Designing a nanobody against a Bacillota ASCH domain-containing protein

Target, an ASCH domain-containing protein from Bacillota: MIYKMKLLENEFNNIKHNGKILEVRLNDEKRKNIKSGDEIIFYKLPYMKEYIGVYVEQVYVFSSFLEVYTKFPKEYFGYSNISMEEIMKKIYTIYTKEQEKVKGVMVIKFRVESKSYQ

Starting nanobody, numbered sequentially along its chain: QVQLQESGGGLVQAGDSLRLSCAASGRTDLVGAMGWFRQAPGKEREFVAASDFNTDYADSVKGRFTISRNNAKNTVYLQMNSLKPEDTAVYYCVASNPFVVDVSRNPRDYAYWGQGTQVTVSS

Modelled complex:
């Protein structure tokens, strides 16, 4: 399967420049079928003219965002100088705690195989 | 953090066409799907059309209305052809969070709402 997803510019750039290999989303019905060997095309917001193709290596499911960012080194998300408190603040500007509780959280470990196409 | 501004509403006769526009401003990198709902007097809000990776239309407007987007301008358009009196409503521009579902017919999936623009179709 090939999935299309969007990334904020800084997250997109973290794939290109900062070693990001983990992406975090709600474990919603649209994404529950993503598995190892699937492909994702990440589009750079806001204009979606740049994109990166990746292969899914592994998918993990957690009950909370806090568990995710506690479990994995920050570098795998492309972060270096951001505190846990700052990460949680950013996450909850995008998602609500009710969404987290109802859906749970998924982590997609991926490997870049293709160049950005413009 | 995202503001939506509609324009293009008005009074027209049945059979006429009208084009609505909606521009997003503010944190436009937090805009996913964009679309339109409408509300006639005394009725609930009803899905009209939405655009993201996919495009969806309400059955009542399919073939008559066309949604389009200019992402560089953060603007969505609704071309409304063959208008009928039952199309009379306030039309609301809507936008969703880009990290959740694609287009949706559920108003709760849209975080951002415009003030609305009146469309009146006389017979």
């Amino acid at each position: 399967m090939i999935y299309k997803m969007k990334l904020l510019e800084n997250e997109f750039n973290n794939i290109k420049h900062n070693g990001k290999i983990l992406e975090v989303r709600l474990n919603d019905e649209k994404r529950k079928n993503i598995k190892s060997g699937d492909e994702i095309i990440f589009y750079k917001l806001p204009y979606m003219k740049e994109y990166i193709g990746v292969y899914v290596e592994q998918v993990y499911v957690f009950s909370s965002f806090l568990e995710v960012y506690t479990k994995f080194p920050k570098e795998y998300f492309g972060y270096s100088n951001i505190s846990m408190e700052e990460i949680m603040k950013k996450i909850y500007t995008i998602y609500t705690k009710e969404q987290e509780k109802v859906k749970g959280v998924m982590v997609i470990k991926f490997r870049v195989e293709s160049k950005s196409y413009q | 953090q995202v503001q939506l501004q509609e324009s293009g509403g008005g009074l027209v006769q049945a059979g006429d066409s009208l084009r609505l526009s909606c521009a997003a401003s503010g944190r436009t990198d937090l805009v996913g799907a964009m679309g339109w709902f409408r509300q006639a007097p005394g009725k609930e809000r009803e899905f009209v059309a939405a655009s993201d990776f996919n495009t969806d239309y309400a059955d009542s407007v399919k073939g008559r209305f066309t949604i389009s987007r200019n992402n560089a301008k953060n603007t969505v358009y609704l071309q409304m052809n063959s208008l009928k009196p039952e199309d009379t409503a306030v039309y609301y521009c809507v936008a969703s969070n880009p990290f959740v579902v694609d287009v949706s017919r559920n108003p709760r999936d849209y975080a951002y709402w415009g003030q609305g623009t009146q469309v009146t179709v006389s017979s």

Every structure and binding outcome here is a computed prediction, and none comes from an experiment.

Trial 1. Problem: In the binder's CDR3, Phe99 rests against target Leu8, Leu45, Ile94 and Tyr95, and its backbone hydrogen-bonds to Arg31. Binder Val100 only grazes target Leu26, Arg31, Tyr95 and Gln99. What does F99Y+V100I do? Solution: The pair is expected to enhance affinity and becomes the current lead. Tyr99 trades Leu45 for target Leu7 and Arg25 and adds a hydrogen bond to the Leu8 backbone, while Ile100 settles against Leu26 and Tyr95. Binder Pro98 now meets target Lys6, and binder Asp102 gains a salt bridge to target Lys30. Fuller packing probably helps, though neither swap can be credited alone.

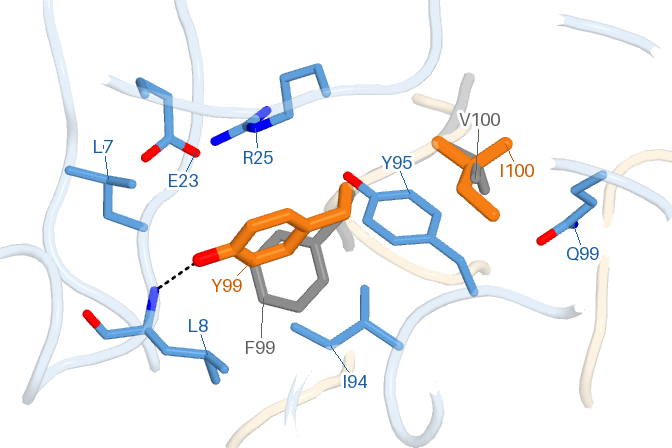
F99Y+V100I, with old side chains in gray, new ones in orange, and target residues including Leu8, Arg25 and Tyr95 in blue. Here and below, any dashes link polar atoms that lie close in one sampled model; the discussion ignores those that don't recur across predictions.

Trial 2. Problem: Asp29 in the binder's CDR1 lies against target Leu8. How does D29L fare? Solution: By the model, this variant is less likely to bind, so Asp29 stays. Leu29 contacts target Pro46 instead of Leu8, a change that does not clearly explain the decline.

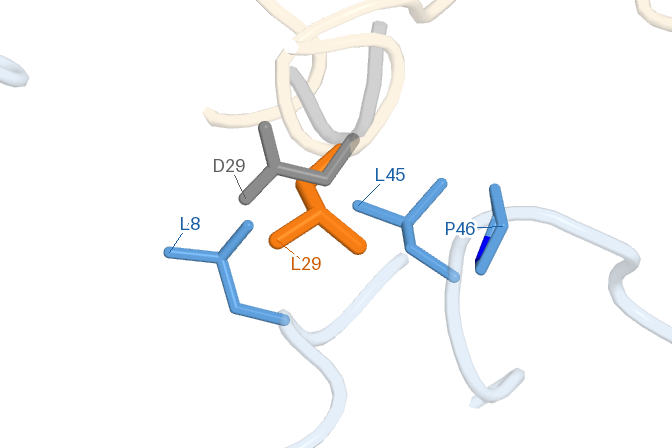
D29L beside target Leu8, Leu45 and Pro46.

Trial 3. Problem: Binder Tyr99 sits among target Leu7, Leu8, Arg25, Ile94 and Tyr95, while Asp102, also in CDR3, forms salt bridges with target Lys6 and Lys30. What follows from Y99H+D102Y? Solution: The swaps are expected to reduce affinity sharply and are dropped. No reliable binding pose emerges. A smaller, more polar ring at 99 or added bulk at 102 could be responsible, but the effects cannot be separated.

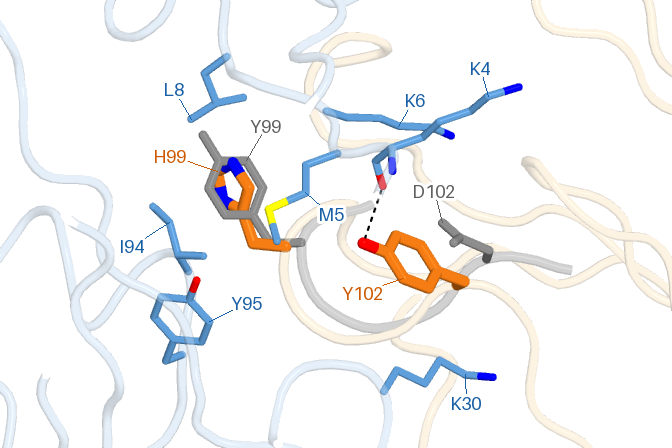
Y99H+D102Y with target residues including Lys6, Leu8, Lys30 and Tyr95.

Trial 4. Problem: Val101 in the binder's CDR3 has no consistent contact with the target. Does V101S matter? Solution: The model makes this design more likely to bind, and it becomes the current lead. Ser101 just brushes target Lys6 and Lys30. A small polar side chain may suit these charged neighbors better than valine does.

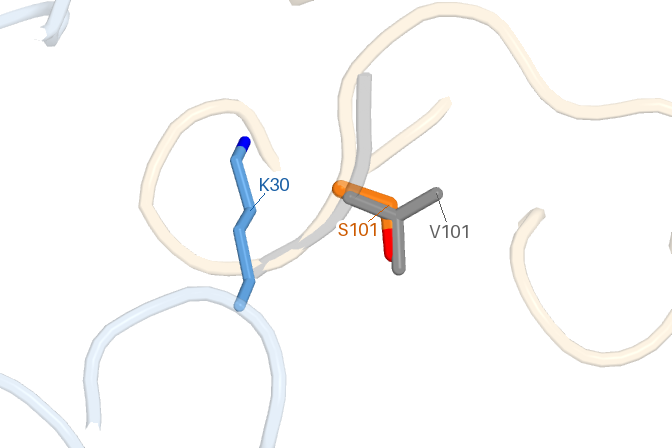
V101S near target Lys30.

Trial 5. Problem: Binder Val103, farther along CDR3, also lacks a steady partner on the target. What happens with V103G? Solution: This swap is expected to enhance affinity and joins the current lead. Gly103 makes no lasting contact either, but the binder's framework residue Asn71 gains a hydrogen bond to the backbone of target Pro46. The benefit is presumably indirect, perhaps because glycine lets the loop settle differently.

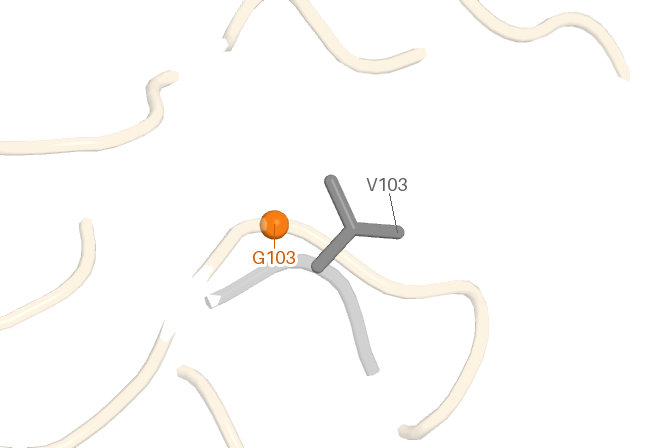
V103G, with no target residue close enough to be drawn.

Trial 6. Problem: Phe53 in the binder's CDR2 nestles against target Lys4, Lys6, Tyr43 and Met48. Binder Tyr99 occupies the site around target Leu8, Arg25 and Ile94. What is the effect of F53V+Y99W? Solution: Binding becomes far less likely, by the model, and the current lead stands. The nanobody cannot be placed with confidence. Valine may leave too little packing surface, tryptophan may crowd its site, or both.

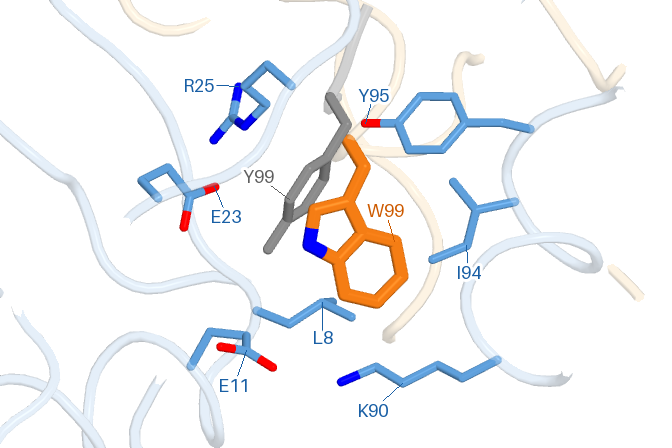
Y99W among target residues including Leu8, Arg25, Ile94 and Tyr95.

Trial 7. Problem: Besides packing with its ring, binder Tyr99 hydrogen-bonds to the backbone of target Leu8. How does the positively charged Y99K compare? Solution: Expected affinity is about the same, and Tyr99 is retained. Lys99 loses target Leu7 and Leu8, keeps Arg25, Ile94 and Tyr95, and forms salt bridges with Glu11 and Glu23. Binder Ile100 gains a backbone hydrogen bond to target Arg31, while binder Asp29 leaves Leu8. The salt bridges plausibly offset the lost contacts and the repulsion from Arg25.

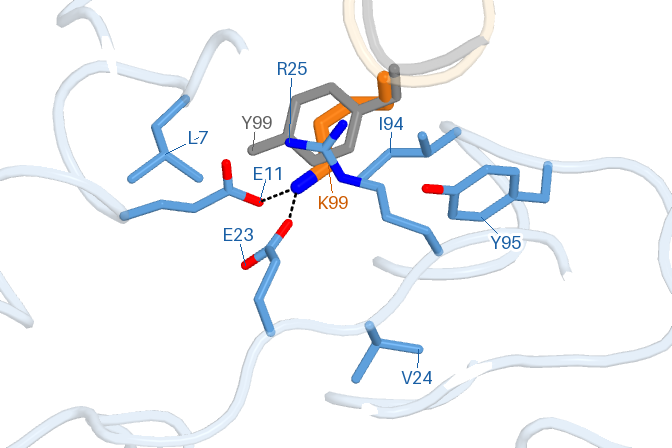
Y99K with target residues including Glu11, Glu23 and Arg25.

Trial 8. Problem: Ala33 in the binder's CDR1 skims target Lys6, and binder Phe53 lies against target Lys4, Lys6, Tyr43 and Met48. What comes of A33Y+F53G? Solution: The pair is expected to reduce affinity greatly and is discarded. Neither new residue holds a contact. Binder Asp52 loses its salt bridge to Lys6, and binder Asn71 lets go of target Pro46 and Tyr47. Removing the Phe53 ring is a likely cause, although Tyr33 may contribute.

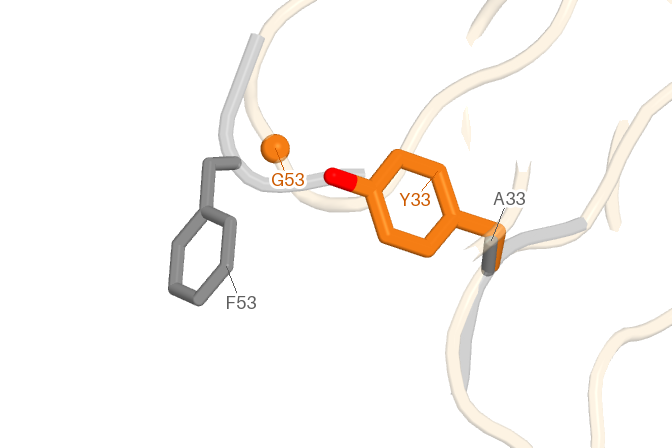
A33Y+F53G, with the old binder laid onto the new pose and no target residue near enough to be drawn.

Trial 9. Problem: Arg27 in the binder's CDR1 hydrogen-bonds to target Thr93. What does R27L change? Solution: By the model, the design is about as likely to bind as the current lead, which keeps Arg27. Leu27 scarcely reaches Thr93, but binder Leu30 now leans on it, and binder Asp29 loses target Leu8. The hydrogen bond seems dispensable, or else the new packing compensates.

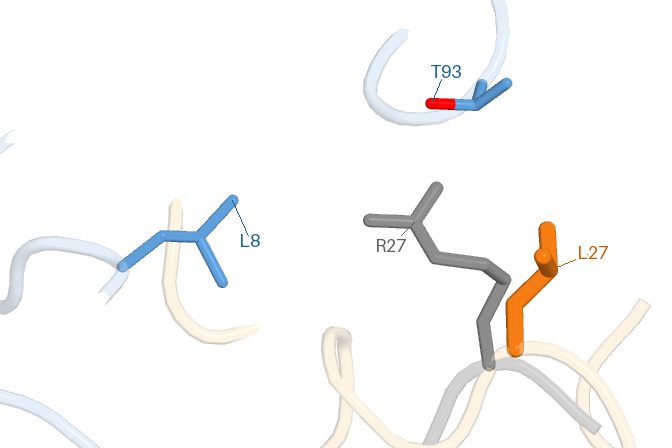
R27L near target Leu8 and Thr93.

Trial 10. Problem: Leu30 in the binder's CDR1 contacts target Leu8 and Ile94, and binder Ser101 lightly touches target Lys6 and Lys30. How does L30I+S101W perform? Solution: These swaps are expected to reduce affinity, and neither is kept. Ile30 holds Leu8 but loses Ile94, and Trp101 lies against Lys30. Binder Asn71 adds packing with target Pro46, while binder Asp29 leaves Leu8. Isoleucine's different branching or tryptophan's bulk could account for the cost.

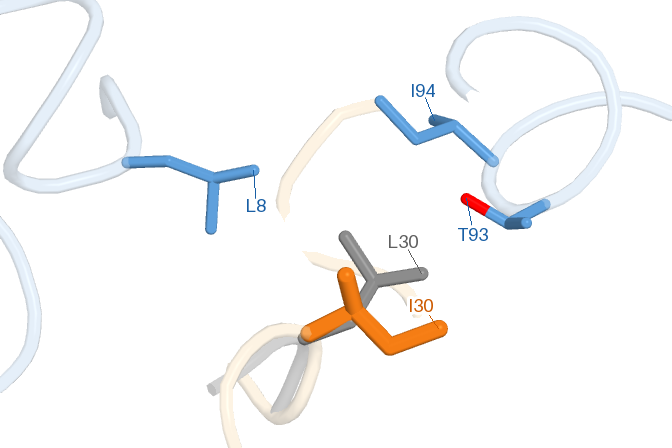
L30I beside target Leu8, Thr93 and Ile94.

Trial 11. Problem: Binder Tyr99 brings an aromatic side chain to target Leu7, Leu8, Arg25, Ile94 and Tyr95. What results from the aliphatic Y99L? Solution: Predicted affinity hardly moves, so the current lead remains. Leu99 still touches Leu8, Arg25 and Ile94, without the hydrogen bond to Leu8. Binder Ile100 gains a backbone hydrogen bond to target Arg31, and binder Asp29 loses Leu8. Nonpolar packing appears sufficient here, even without a ring or hydroxyl.

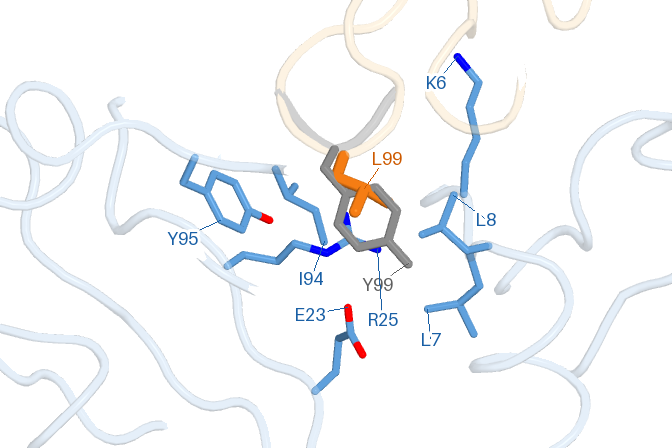
Y99L among target residues including Leu8, Arg25 and Ile94.

Trial 12. Problem: Binder Tyr99 engages target Leu8 through both packing and a hydrogen bond. What does Y99N do? Solution: This design is much less likely to bind, by the model, and is set aside. Asn99 touches target Arg25, Ile94 and Tyr95 and hydrogen-bonds to Tyr95, but loses Leu7 and Leu8. Binder Asp29, Leu30 and Asn71 lose their respective links to target Leu8, Ile94 and Pro46. A short amide probably offers neither leucine's nonpolar surface nor lysine's compensating salt bridges.

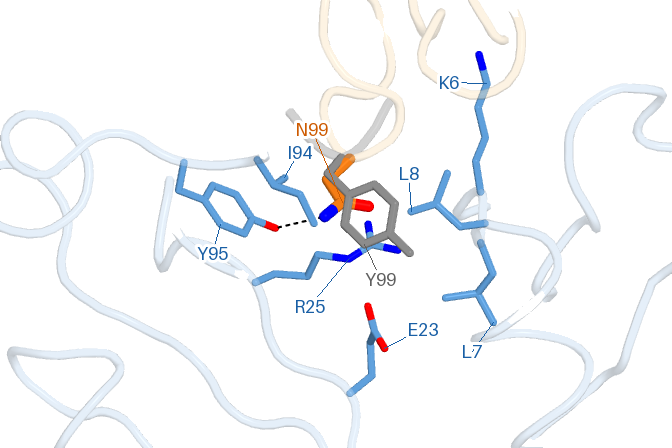
Y99N with target residues including Leu8, Arg25, Ile94 and Tyr95.

Trial 13. Problem: Asp52 in the binder's CDR2 forms a salt bridge with target Lys6. How does D52Y fare? Solution: A large reduction in affinity is expected, so Asp52 stays. Tyr52 rests against Lys6, and the pose shifts. Binder Asn97 gains packing with target Ile94 and binder Asp109 pairs with target Lys103, but CDR1 contacts with target Thr93, Leu8 and Ile94 are lost. Replacing a compact acid with a bulky neutral ring probably unseats the nanobody.

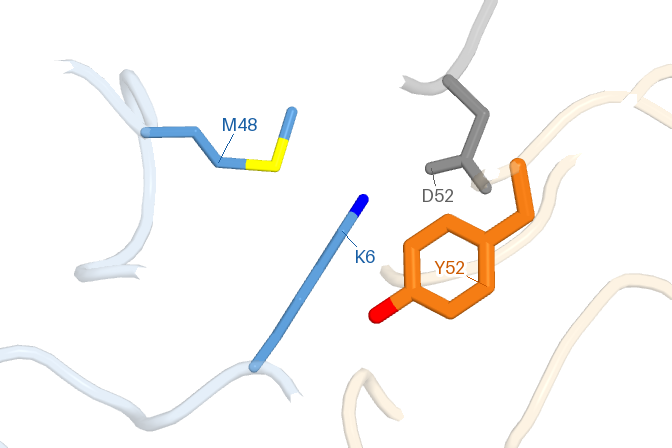
D52Y beside target Lys6 and Met48.

Trial 14. Problem: Binder Asp52 pairs with target Lys6, while Pro98 in CDR3 touches both that lysine and target Leu45. What happens with D52F+P98M? Solution: The model finds binding far less likely, and both swaps are dropped. No dependable pose is available to inspect. Losing the acid would fit the D52Y result, though replacing the rigid proline may also disturb the loop.

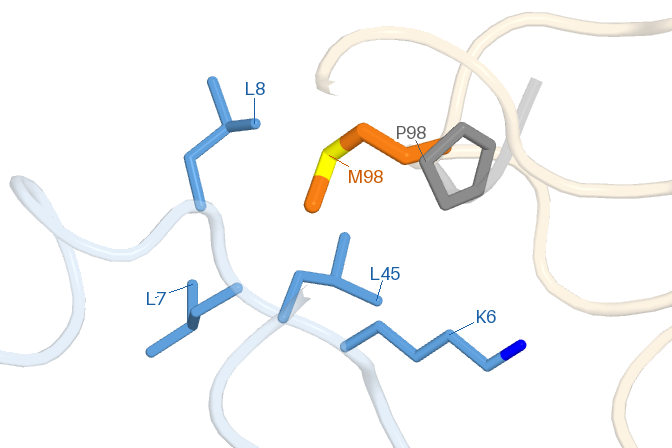
P98M with target Lys6, Leu7, Leu8 and Leu45.

Trial 15. Problem: Binder Asp102 makes salt bridges with target Lys6 and Lys30. What is the effect of D102N? Solution: The swap is expected to leave affinity roughly unchanged and is not carried forward. Asn102 hydrogen-bonds to target Lys6 and the Lys4 backbone, and binder Ile100 gains a backbone hydrogen bond to target Arg31. These bonds seem able to stand in for the charge pairing.

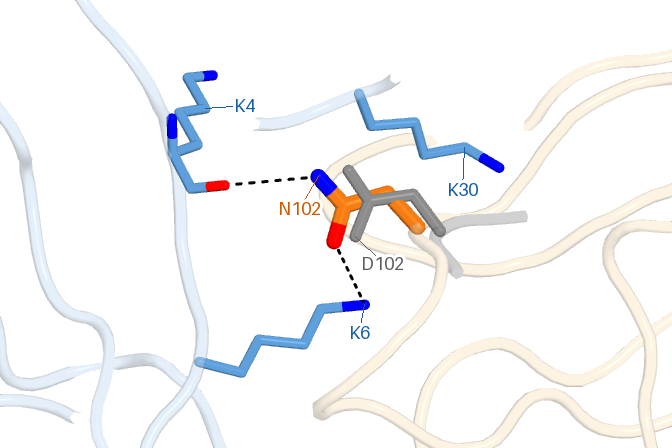
D102N near target Lys4, Lys6 and Lys30.

The best design overall carries F99Y+V100I+V101S+V103G. By the model, it is far more likely to bind than the starting nanobody, and its interface is confidently predicted.

Final sequence: QVQLQESGGGLVQAGDSLRLSCAASGRTDLVGAMGWFRQAPGKEREFVAASDFNTDYADSVKGRFTISRNNAKNTVYLQMNSLKPEDTAVYYCVASNPYISDGSRNPRDYAYWGQGTQVTVSS

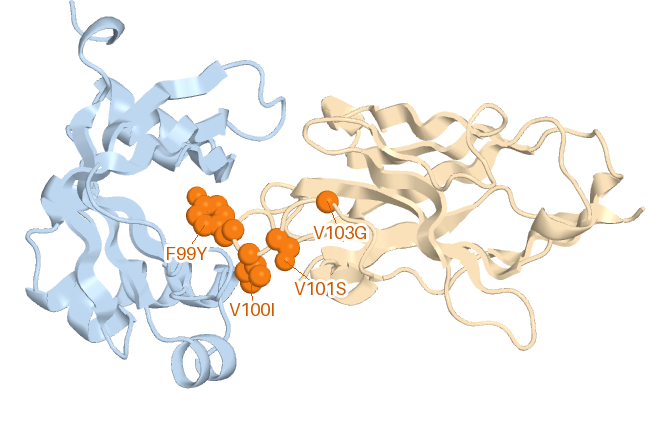
The whole final complex, with the target in pale blue, the binder in pale orange and side chains that differ from the start as orange spheres.

The predictions favor an interface carried by CDR3 and CDR2. Binder position 99 suits tyrosine or leucine against target Leu8, Arg25 and Ile94, or lysine reaching Glu11 and Glu23, with binder Ile100 alongside on target Leu26 and Tyr95. In CDR2, they favor an acid at 52 facing target Lys6 and probably an aromatic ring at 53, though Phe53 is never swapped alone.

Around this core, the model prefers serine at binder position 101 and glycine at 103 to valine, accepts aspartate or asparagine at 102, and tolerates arginine or leucine at 27. It argues against asparagine at 99, leucine at 29 and an aromatic ring at 52. On the weaker evidence of paired swaps, it also discourages shrinking residue 53, placing histidine or tryptophan at 99, and adding large rings at 101 or 102.